# Reshaping a nanobody against ClgR

The nanobody covered a mostly helical face of the transcriptional regulator ClgR, where exposed valine and leucine side chains gave way to a row of acidic residues and then to several arginines.

Target sequence: MASLVREVIGEVLRGARTSQGRTLREVSDAARVSLGYLSEVERGRKEPSSELLNAICDALRVPLSEVLLDAGERMAREERAAHTATTIDASTKIVIPPVVSLAVA

Starting nanobody: AVQLQASGGGFVQPGGSLRLSCAASGFTSDIRAMGWFRQAPGKEREFVSAIIWSLGSTYYADSVKGRFTISRDNSKNTVYLQMNSLRAEDTATYYCAAMLRGAILLYDPNLYAYWGQGTQVTVSS

The structures and binding effects described here may be plausible, but all were computed and none was measured. Residues are numbered sequentially along each chain, without an antibody numbering scheme.

At the outset, the binder's CDR2 laid Leu55 against target Val62, Glu66, Val67 and Asp70, while its Ser57 and Tyr59 hydrogen-bonded to that aspartate. CDR1 and CDR3 met target Leu69 and Glu73. Each step was made on the working design, the best one up to that point.

## Step 1: Lys101 and Val104

The variant with lysine in place of Arg101 and valine in place of Ile104 was predicted to engage ClgR less strongly than the starting design. In CDR3, Arg101 had grazed target Glu66 and Ile104 had rested on target Leu69. Shortening the isoleucine may have cost packing, but the variant could not be placed reliably.

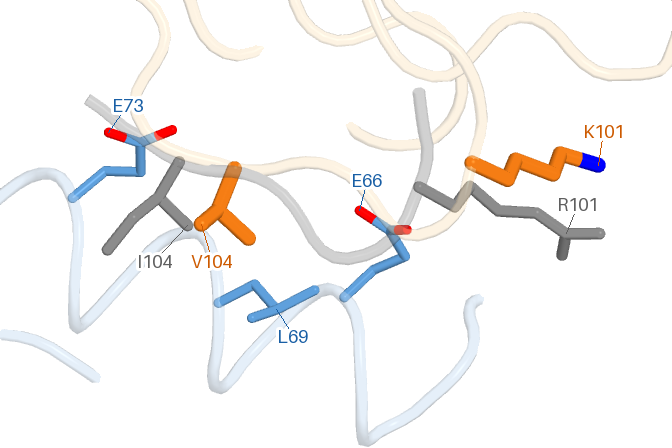
Lysine in place of Arg101 and valine in place of Ile104 near target Glu66, Leu69 and Glu73, with old side chains gray, new ones orange and target residues blue. Dashes in these pictures mark polar contacts in a single prediction; some don't hold up in repeat predictions, and the text doesn't count them.

## Step 2: Asn52 and Gly55

With asparagine in place of Ile52 and glycine in place of Leu55, the binder fell far below the working design in predicted binding. Ile52 had only brushed target Asp70, whereas Leu55 had supplied much of the CDR2 packing. No convincing pose emerged, plausibly because glycine left the target's valines uncovered.

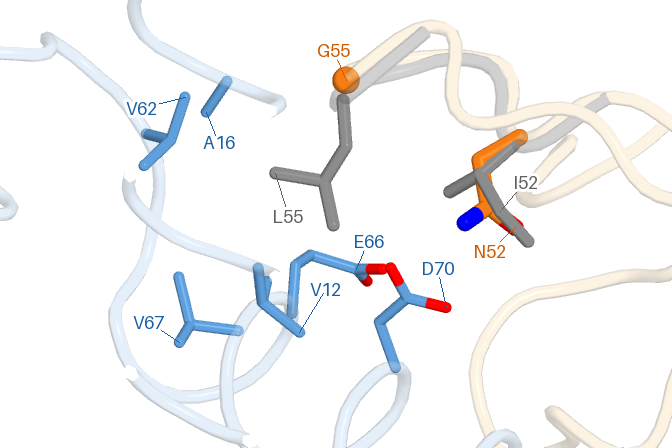
Asn52 and Gly55, overlaid on the earlier pose, near target Val62, Glu66, Val67 and Asp70.

## Step 3: Phe99, Glu107 and Glu111

Carrying phenylalanine in place of Met99 and glutamate in place of both Tyr107 and Leu111, the nanobody was expected to bind much like the working design. In CDR3, position 107 traded packing on target Arg80 for a salt bridge to target Arg77, while 99 and 111 made no lasting contact. Losses elsewhere, at target Leu69 and Glu73, may have offset the bridge. The changes were not kept.

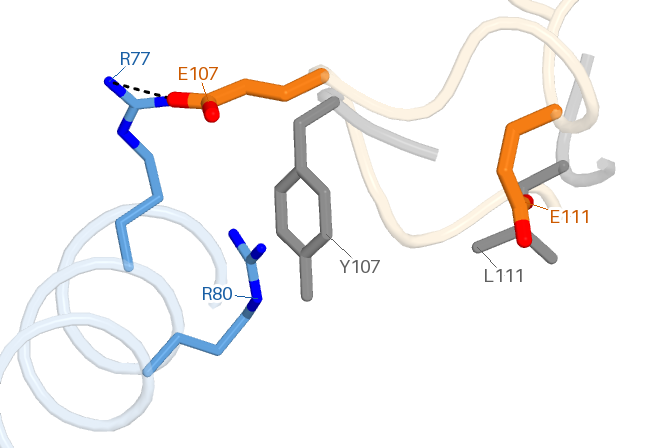
Glu107 and Glu111, shown with target Arg77 and Arg80.

## Step 4: Tyr106 and Phe107

Tyrosine in place of Leu106 and phenylalanine in place of Tyr107 were flagged for a predicted loss of affinity. The original CDR3 pair had lain against target Glu73 and Arg80. The new binding mode was uncertain, so a poor fit for the ring at 106, or a cost for losing the hydroxyl at 107, remained conjecture.

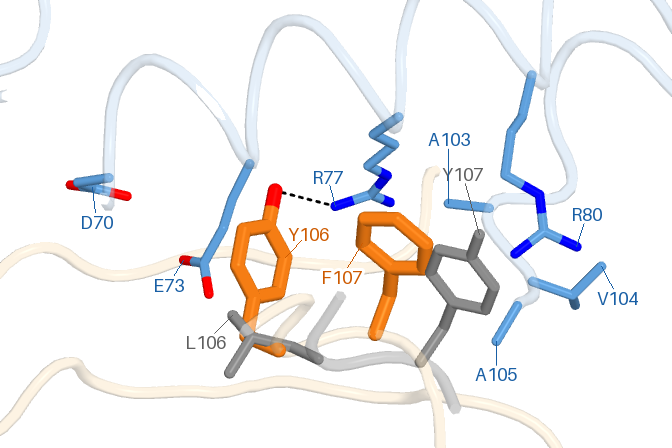
Tyr106 and Phe107 near target Asp70, Glu73, Arg77 and Arg80.

## Step 5: Ser55 and Tyr102

In silico, serine in place of Leu55 and tyrosine in place of Gly102 lowered affinity sharply. Gly102 in CDR3 had scarcely reached target Leu69, and the variant had no dependable pose. Losing the hydrophobic leucine was again a likely cause, though tyrosine could also have strained CDR3.

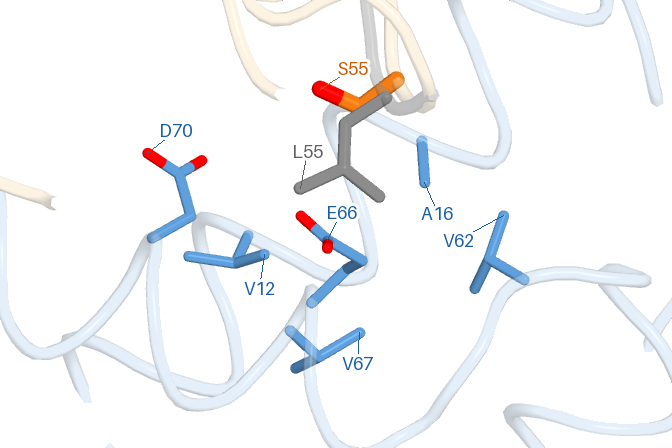
Ser55, overlaid on the earlier pose, near target Val62, Glu66, Val67 and Asp70.

## Step 6: Asn32, Thr54 and Glu107

The variant with asparagine in place of Arg32, threonine in place of Ser54 and glutamate in place of Tyr107 was predicted to engage ClgR far more strongly, and became the working design.

In CDR1, position 32 gave up target Leu69 and a salt bridge to Glu73, settling against target Glu66. Where Ser54 had made only glancing contact, Thr54 packed on target Val62 and Pro63 and hydrogen-bonded to Glu66 through both backbone and side chain. Glu107 paired with target Arg77 and Arg80, despite the acidic Glu73 nearby. Binder Ile52 also closed onto target Glu66, Leu69 and Asp70, although Leu55, Ile104 and Leu105 each lost a contact. CDR2 seemed better seated, but no single change could be credited.

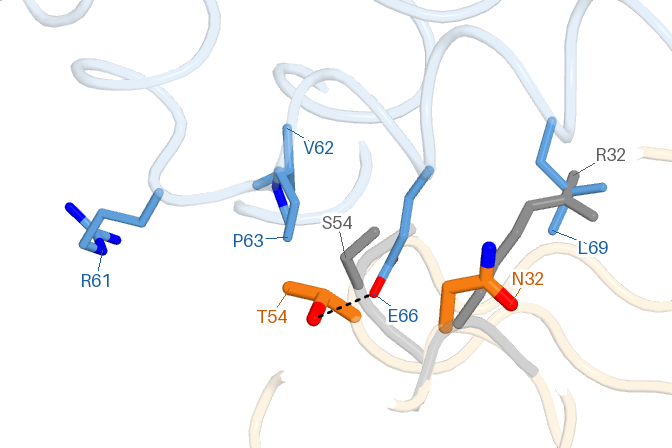
Asn32 and Thr54 near target Val62, Pro63, Glu66 and Leu69, with the old binder overlaid on the new pose.

## Step 7: Ser105 and Glu111

With serine in place of Leu105 and glutamate in place of Leu111, the binder outperformed the working design in the predictions, and both changes were carried forward. Position 105 still only skimmed target Leu69 and Glu73, and 111 stayed off the interface. The contacts did not explain the gain.

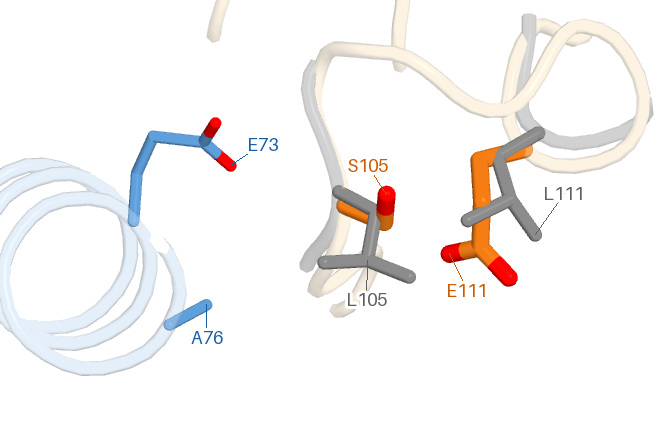
Ser105 and Glu111, shown with target Glu73 and Ala76.

## Step 8: Leu52, Lys59 and Pro106

Carrying leucine in place of Ile52, lysine in place of Tyr59 and proline in place of Leu106, the nanobody was expected to bind far worse. All three original residues had packed on the target helix, and no trustworthy pose remained. Proline cannot donate a backbone hydrogen bond, which may have broken the link to target Glu73, and lysine may have been repelled by target Arg77.

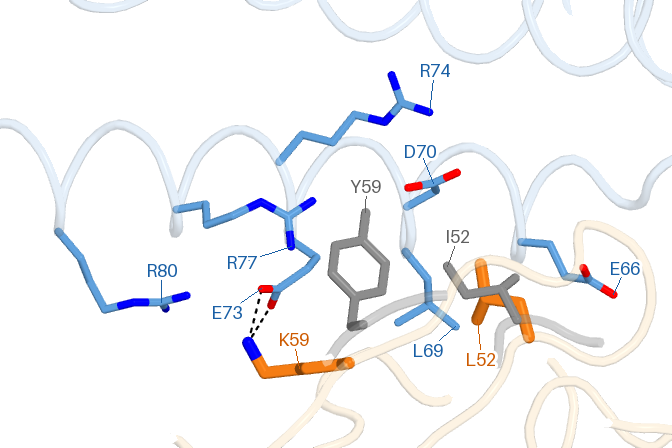
Leu52 and Lys59 near target Leu69, Asp70, Glu73 and Arg77.

## Step 9: Tyr101 and Glu103

Tyrosine in place of Arg101 and glutamate in place of Ala103 registered as a possible affinity loss in the calculation. Position 101 still leaned on target Ser65, and 103 still grazed target Leu69. The contacts offered no explanation, though a more negative CDR3 might have suited this acidic stretch poorly.

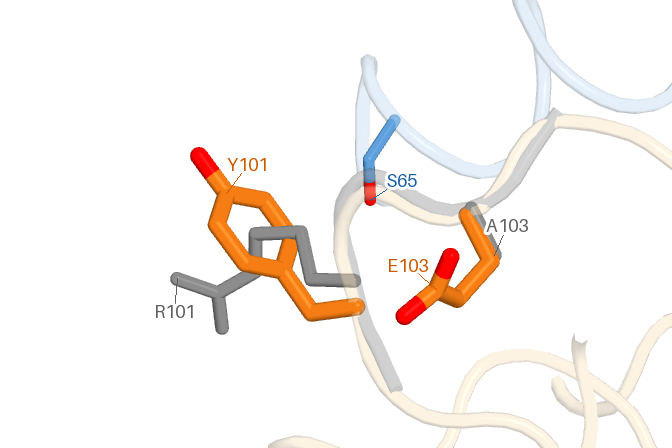
Tyr101 and Glu103, shown with target Ser65.

## Step 10: Lys54 and Trp55

As modelled, lysine in place of Thr54 and tryptophan in place of Leu55 greatly reduced affinity. The old pair had fitted against target Val62 and held Glu66 with hydrogen bonds. The larger side chains probably overfilled this spot, although their placement was unresolved.

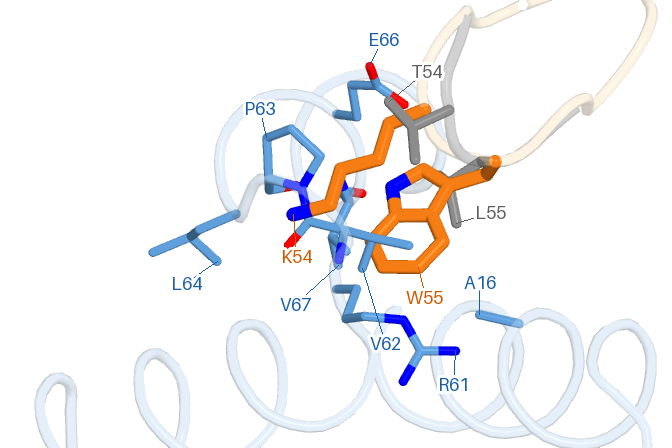
Lys54 and Trp55, overlaid on the earlier pose, near target Ala16, Val62, Pro63 and Glu66.

## Step 11: Tyr32, His59 and Val104

The variant with tyrosine in place of Asn32, histidine in place of Tyr59 and valine in place of Ile104 was predicted to engage ClgR far less strongly. Tyr32 lacked the asparagine's hydrogen bond to target Ser65. His59 kept the bond to target Asp70 but exchanged packing on Glu73 and Arg77 for Arg74, while Val104 stayed peripheral. The whole binder shifted, and its new contacts apparently did not repay the packing lost by Ile52 and Thr54.

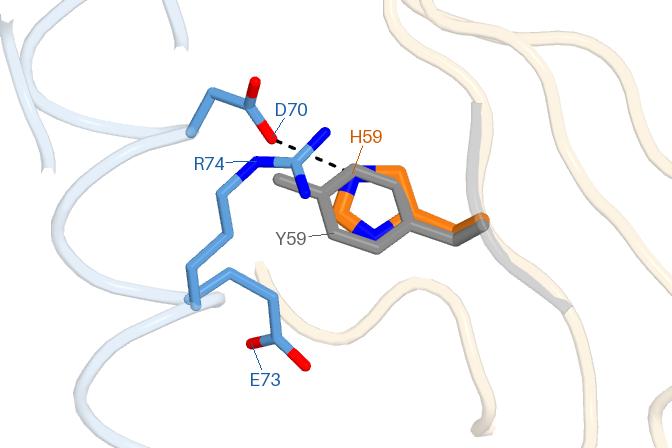
His59 near target Asp70, Glu73 and Arg74, with the old binder overlaid on the new pose.

## Step 12: Ser54 and Ser103

With serine in place of both Thr54 and Ala103, the binder underperformed the working design in computed binding. Ser54 kept both hydrogen bonds to target Glu66 but lost the packing on Val62 and Pro63, while position 103 remained marginal. That suggested a role for threonine's methyl group, though the paired change prevented a clean test.

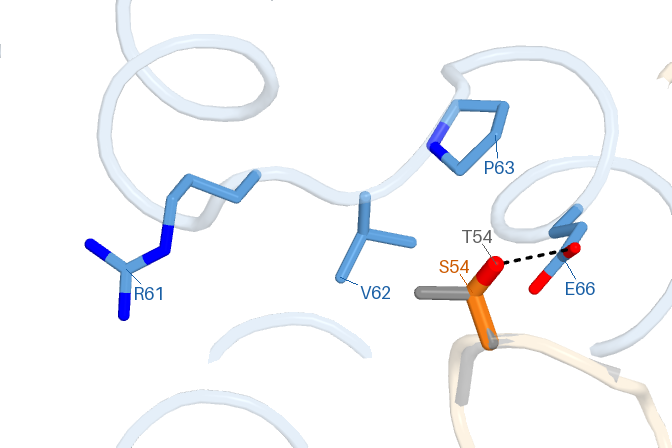
Ser54 near target Arg61, Val62, Pro63 and Glu66.

## Step 13: Tyr99 and His106

Carrying tyrosine in place of Met99 and histidine in place of Leu106, the nanobody was expected to bind much worse. Both CDR3 residues had covered target Leu69 in the working design. The variant found no well-defined pose, perhaps because rigid, more polar rings made poor partners for that leucine.

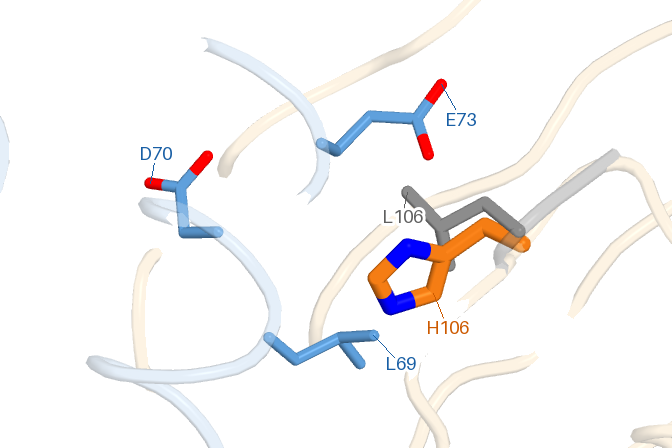
His106, overlaid on the earlier pose, near target Leu69, Asp70 and Glu73.

## Step 14: His54, Lys59 and Lys105

Histidine in place of Thr54, with lysine in place of both Tyr59 and Ser105, was flagged for a large predicted affinity loss. His54 retained the bonds to target Glu66 but left Val62, and Lys105 made little contact. Lys59 gained a salt bridge to target Glu73, but lost the bond to Asp70 and sat near Arg77 and Arg80. Binder Glu107 also lost its bridge to Arg77. These costs seemingly outweighed one new ion pair.

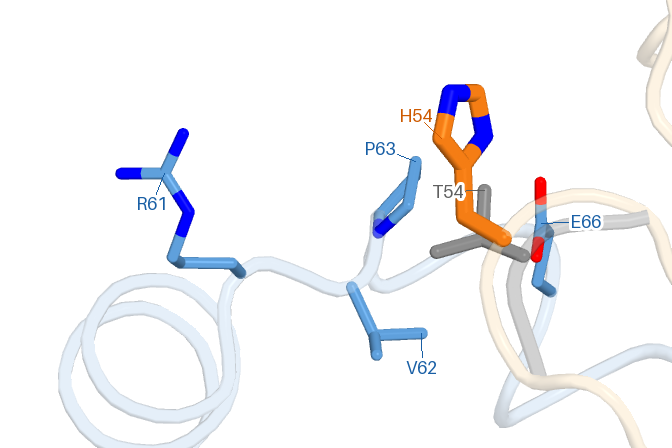
His54 near target Arg61, Val62, Pro63 and Glu66.

## Step 15: Asp59 and Tyr107

In silico, aspartate in place of Tyr59 and tyrosine in place of Glu107 weakened binding severely. Asp59 formed a salt bridge with target Arg77, but lay near the like-charged Glu73 and lacked the ring's packing and bond to Asp70. Tyr107 replaced salt bridges with packing and a hydrogen bond to target Arg80. With opposite charges so close together on the target, either charge at position 59 probably met some repulsion.

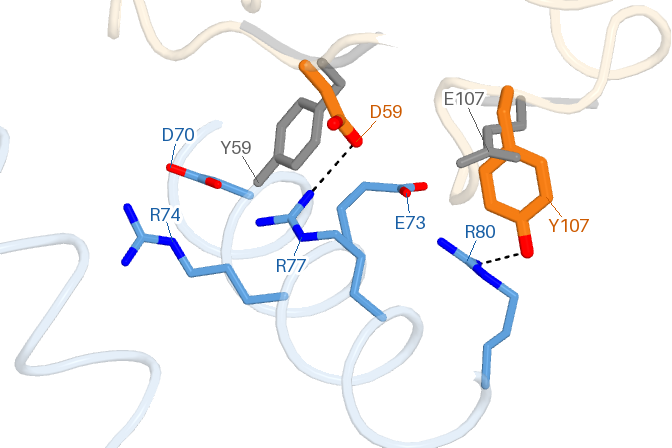
Asp59 and Tyr107 near target Asp70, Glu73, Arg77 and Arg80.

## Step 16: Tyr32, Arg52 and Lys59

The variant with tyrosine in place of Asn32, arginine in place of Ile52 and lysine in place of Tyr59 was predicted to hold ClgR far more weakly. The replaced residues had spanned the target helix from Ser65 to Arg77. Arginine might have suited the acids there electrostatically but was perhaps too long for the isoleucine's niche; there was no reliable structure to check.

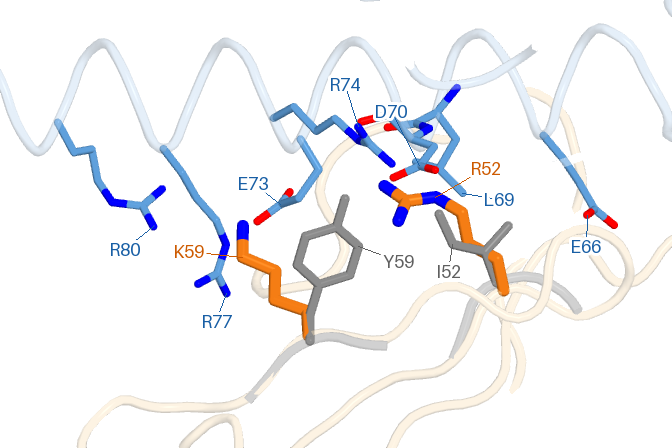
Arg52 and Lys59, overlaid on the earlier pose, near target Glu66, Leu69, Asp70 and Arg77.

## Step 17: Asn52 and Asn105

With asparagine in place of both Ile52 and Ser105, the binder trailed the working design by a wide computed margin. Its pose was uncertain. Since Ser105 had hardly touched ClgR, the likelier cause was the loss of isoleucine's nonpolar packing against target Glu66, Leu69 and Asp70.

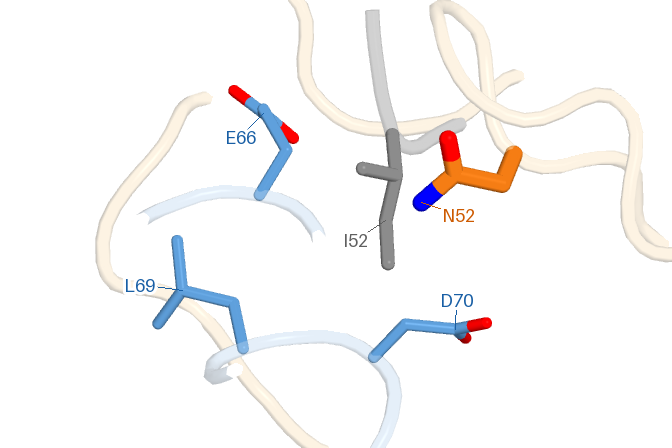
Asn52 near target Glu66, Leu69 and Asp70.

## Step 18: Arg53 and Asp59

Carrying arginine in place of Trp53 and aspartate in place of Tyr59, the nanobody was expected to bind far worse. Trp53 had only brushed target Glu66, though it may have shaped CDR2. No clear pose formed, and trading the ring at 59 for an acid near target Asp70 and Glu73 was again suspect.

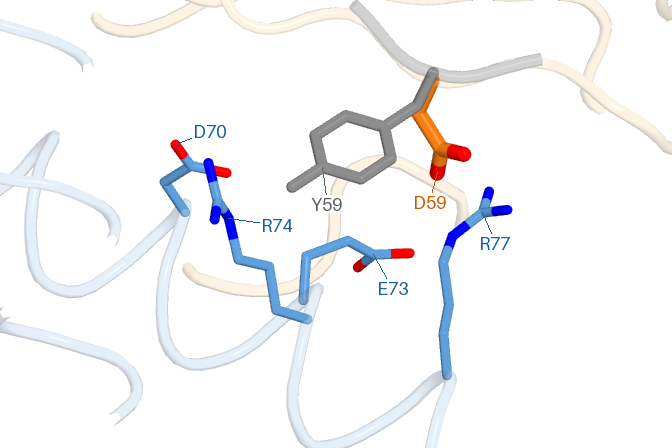
Asp59, overlaid on the earlier pose, near target Asp70, Glu73, Arg74 and Arg77.

## Step 19: Trp59 and Gly101

Tryptophan in place of Tyr59 and glycine in place of Arg101 were flagged for a predicted affinity gain, and both were kept. Trp59 preserved the hydrogen bond to target Asp70 and extended the packing from Glu73 and Arg77 to include Asp70 and Arg74. A broad, neutral ring with a hydrogen-bond donor plausibly suited this patch of mixed charge. Gly101 gave up contact with target Ser65, though its flexibility may have helped. Elsewhere, binder Leu55 reached target Ala16 and Glu107 packed on target Glu73, while Leu106 lost its backbone bond to that glutamate.

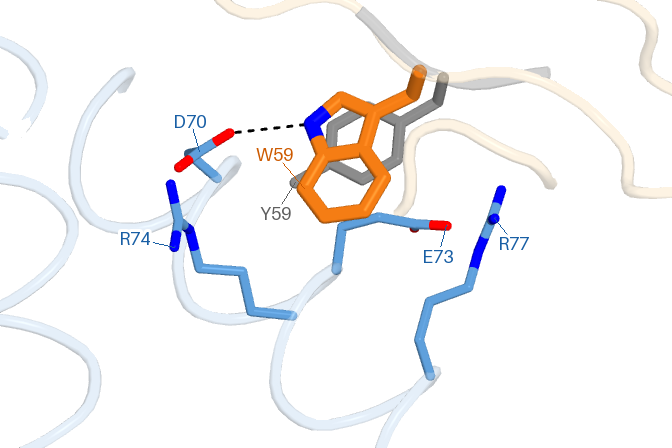
Trp59 near target Asp70, Glu73, Arg74 and Arg77.

## The resulting design

The best design came from step 19 and carried Asn32, Thr54, Trp59, Gly101, Ser105, Glu107 and Glu111. It was predicted to bind far better than the starting nanobody, with a confidently modelled interface.

Final sequence: AVQLQASGGGFVQPGGSLRLSCAASGFTSDINAMGWFRQAPGKEREFVSAIIWTLGSTWYADSVKGRFTISRDNSKNTVYLQMNSLRAEDTATYYCAAMLGGAISLEDPNEYAYWGQGTQVTVSS

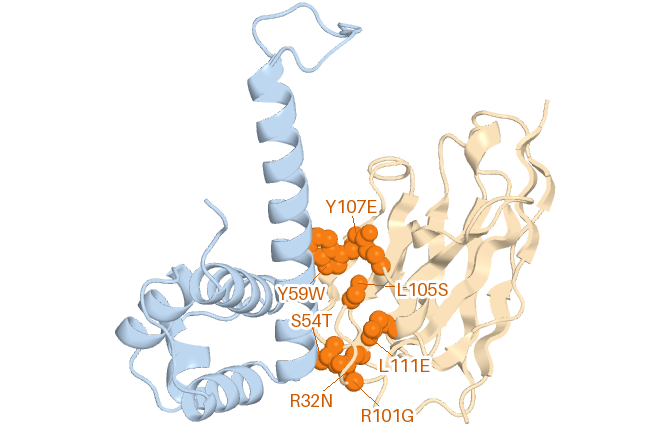
The final complex, with ClgR pale blue, the nanobody pale orange and side chains that differ from the start as orange spheres.

## What ClgR wants from a binder

The predictions favored an interface led by the binder's CDR2. That meant aliphatic side chains at 52 and 55, with isoleucine against target Leu69 and leucine against target Val12, Ala16 and Val62. Threonine at 54 combined packing with hydrogen bonds to target Glu66. Ser57 and a large aromatic donor at 59 both bonded to target Asp70.

Around that core, they favored a small polar residue at 32 beside target Ser65, nonpolar Met99 and Leu106 over target Leu69, and an acid at 107 facing target Arg77. Polar residues were accommodated at the peripheral positions 105 and 111.

The predictions went against variants with polar residues at 52, much smaller or larger ones at 55, bulky ones at 54, either charge at 59, or rings at 106. Because every step combined changes, these preferences were inferences, firmest where a pattern recurred.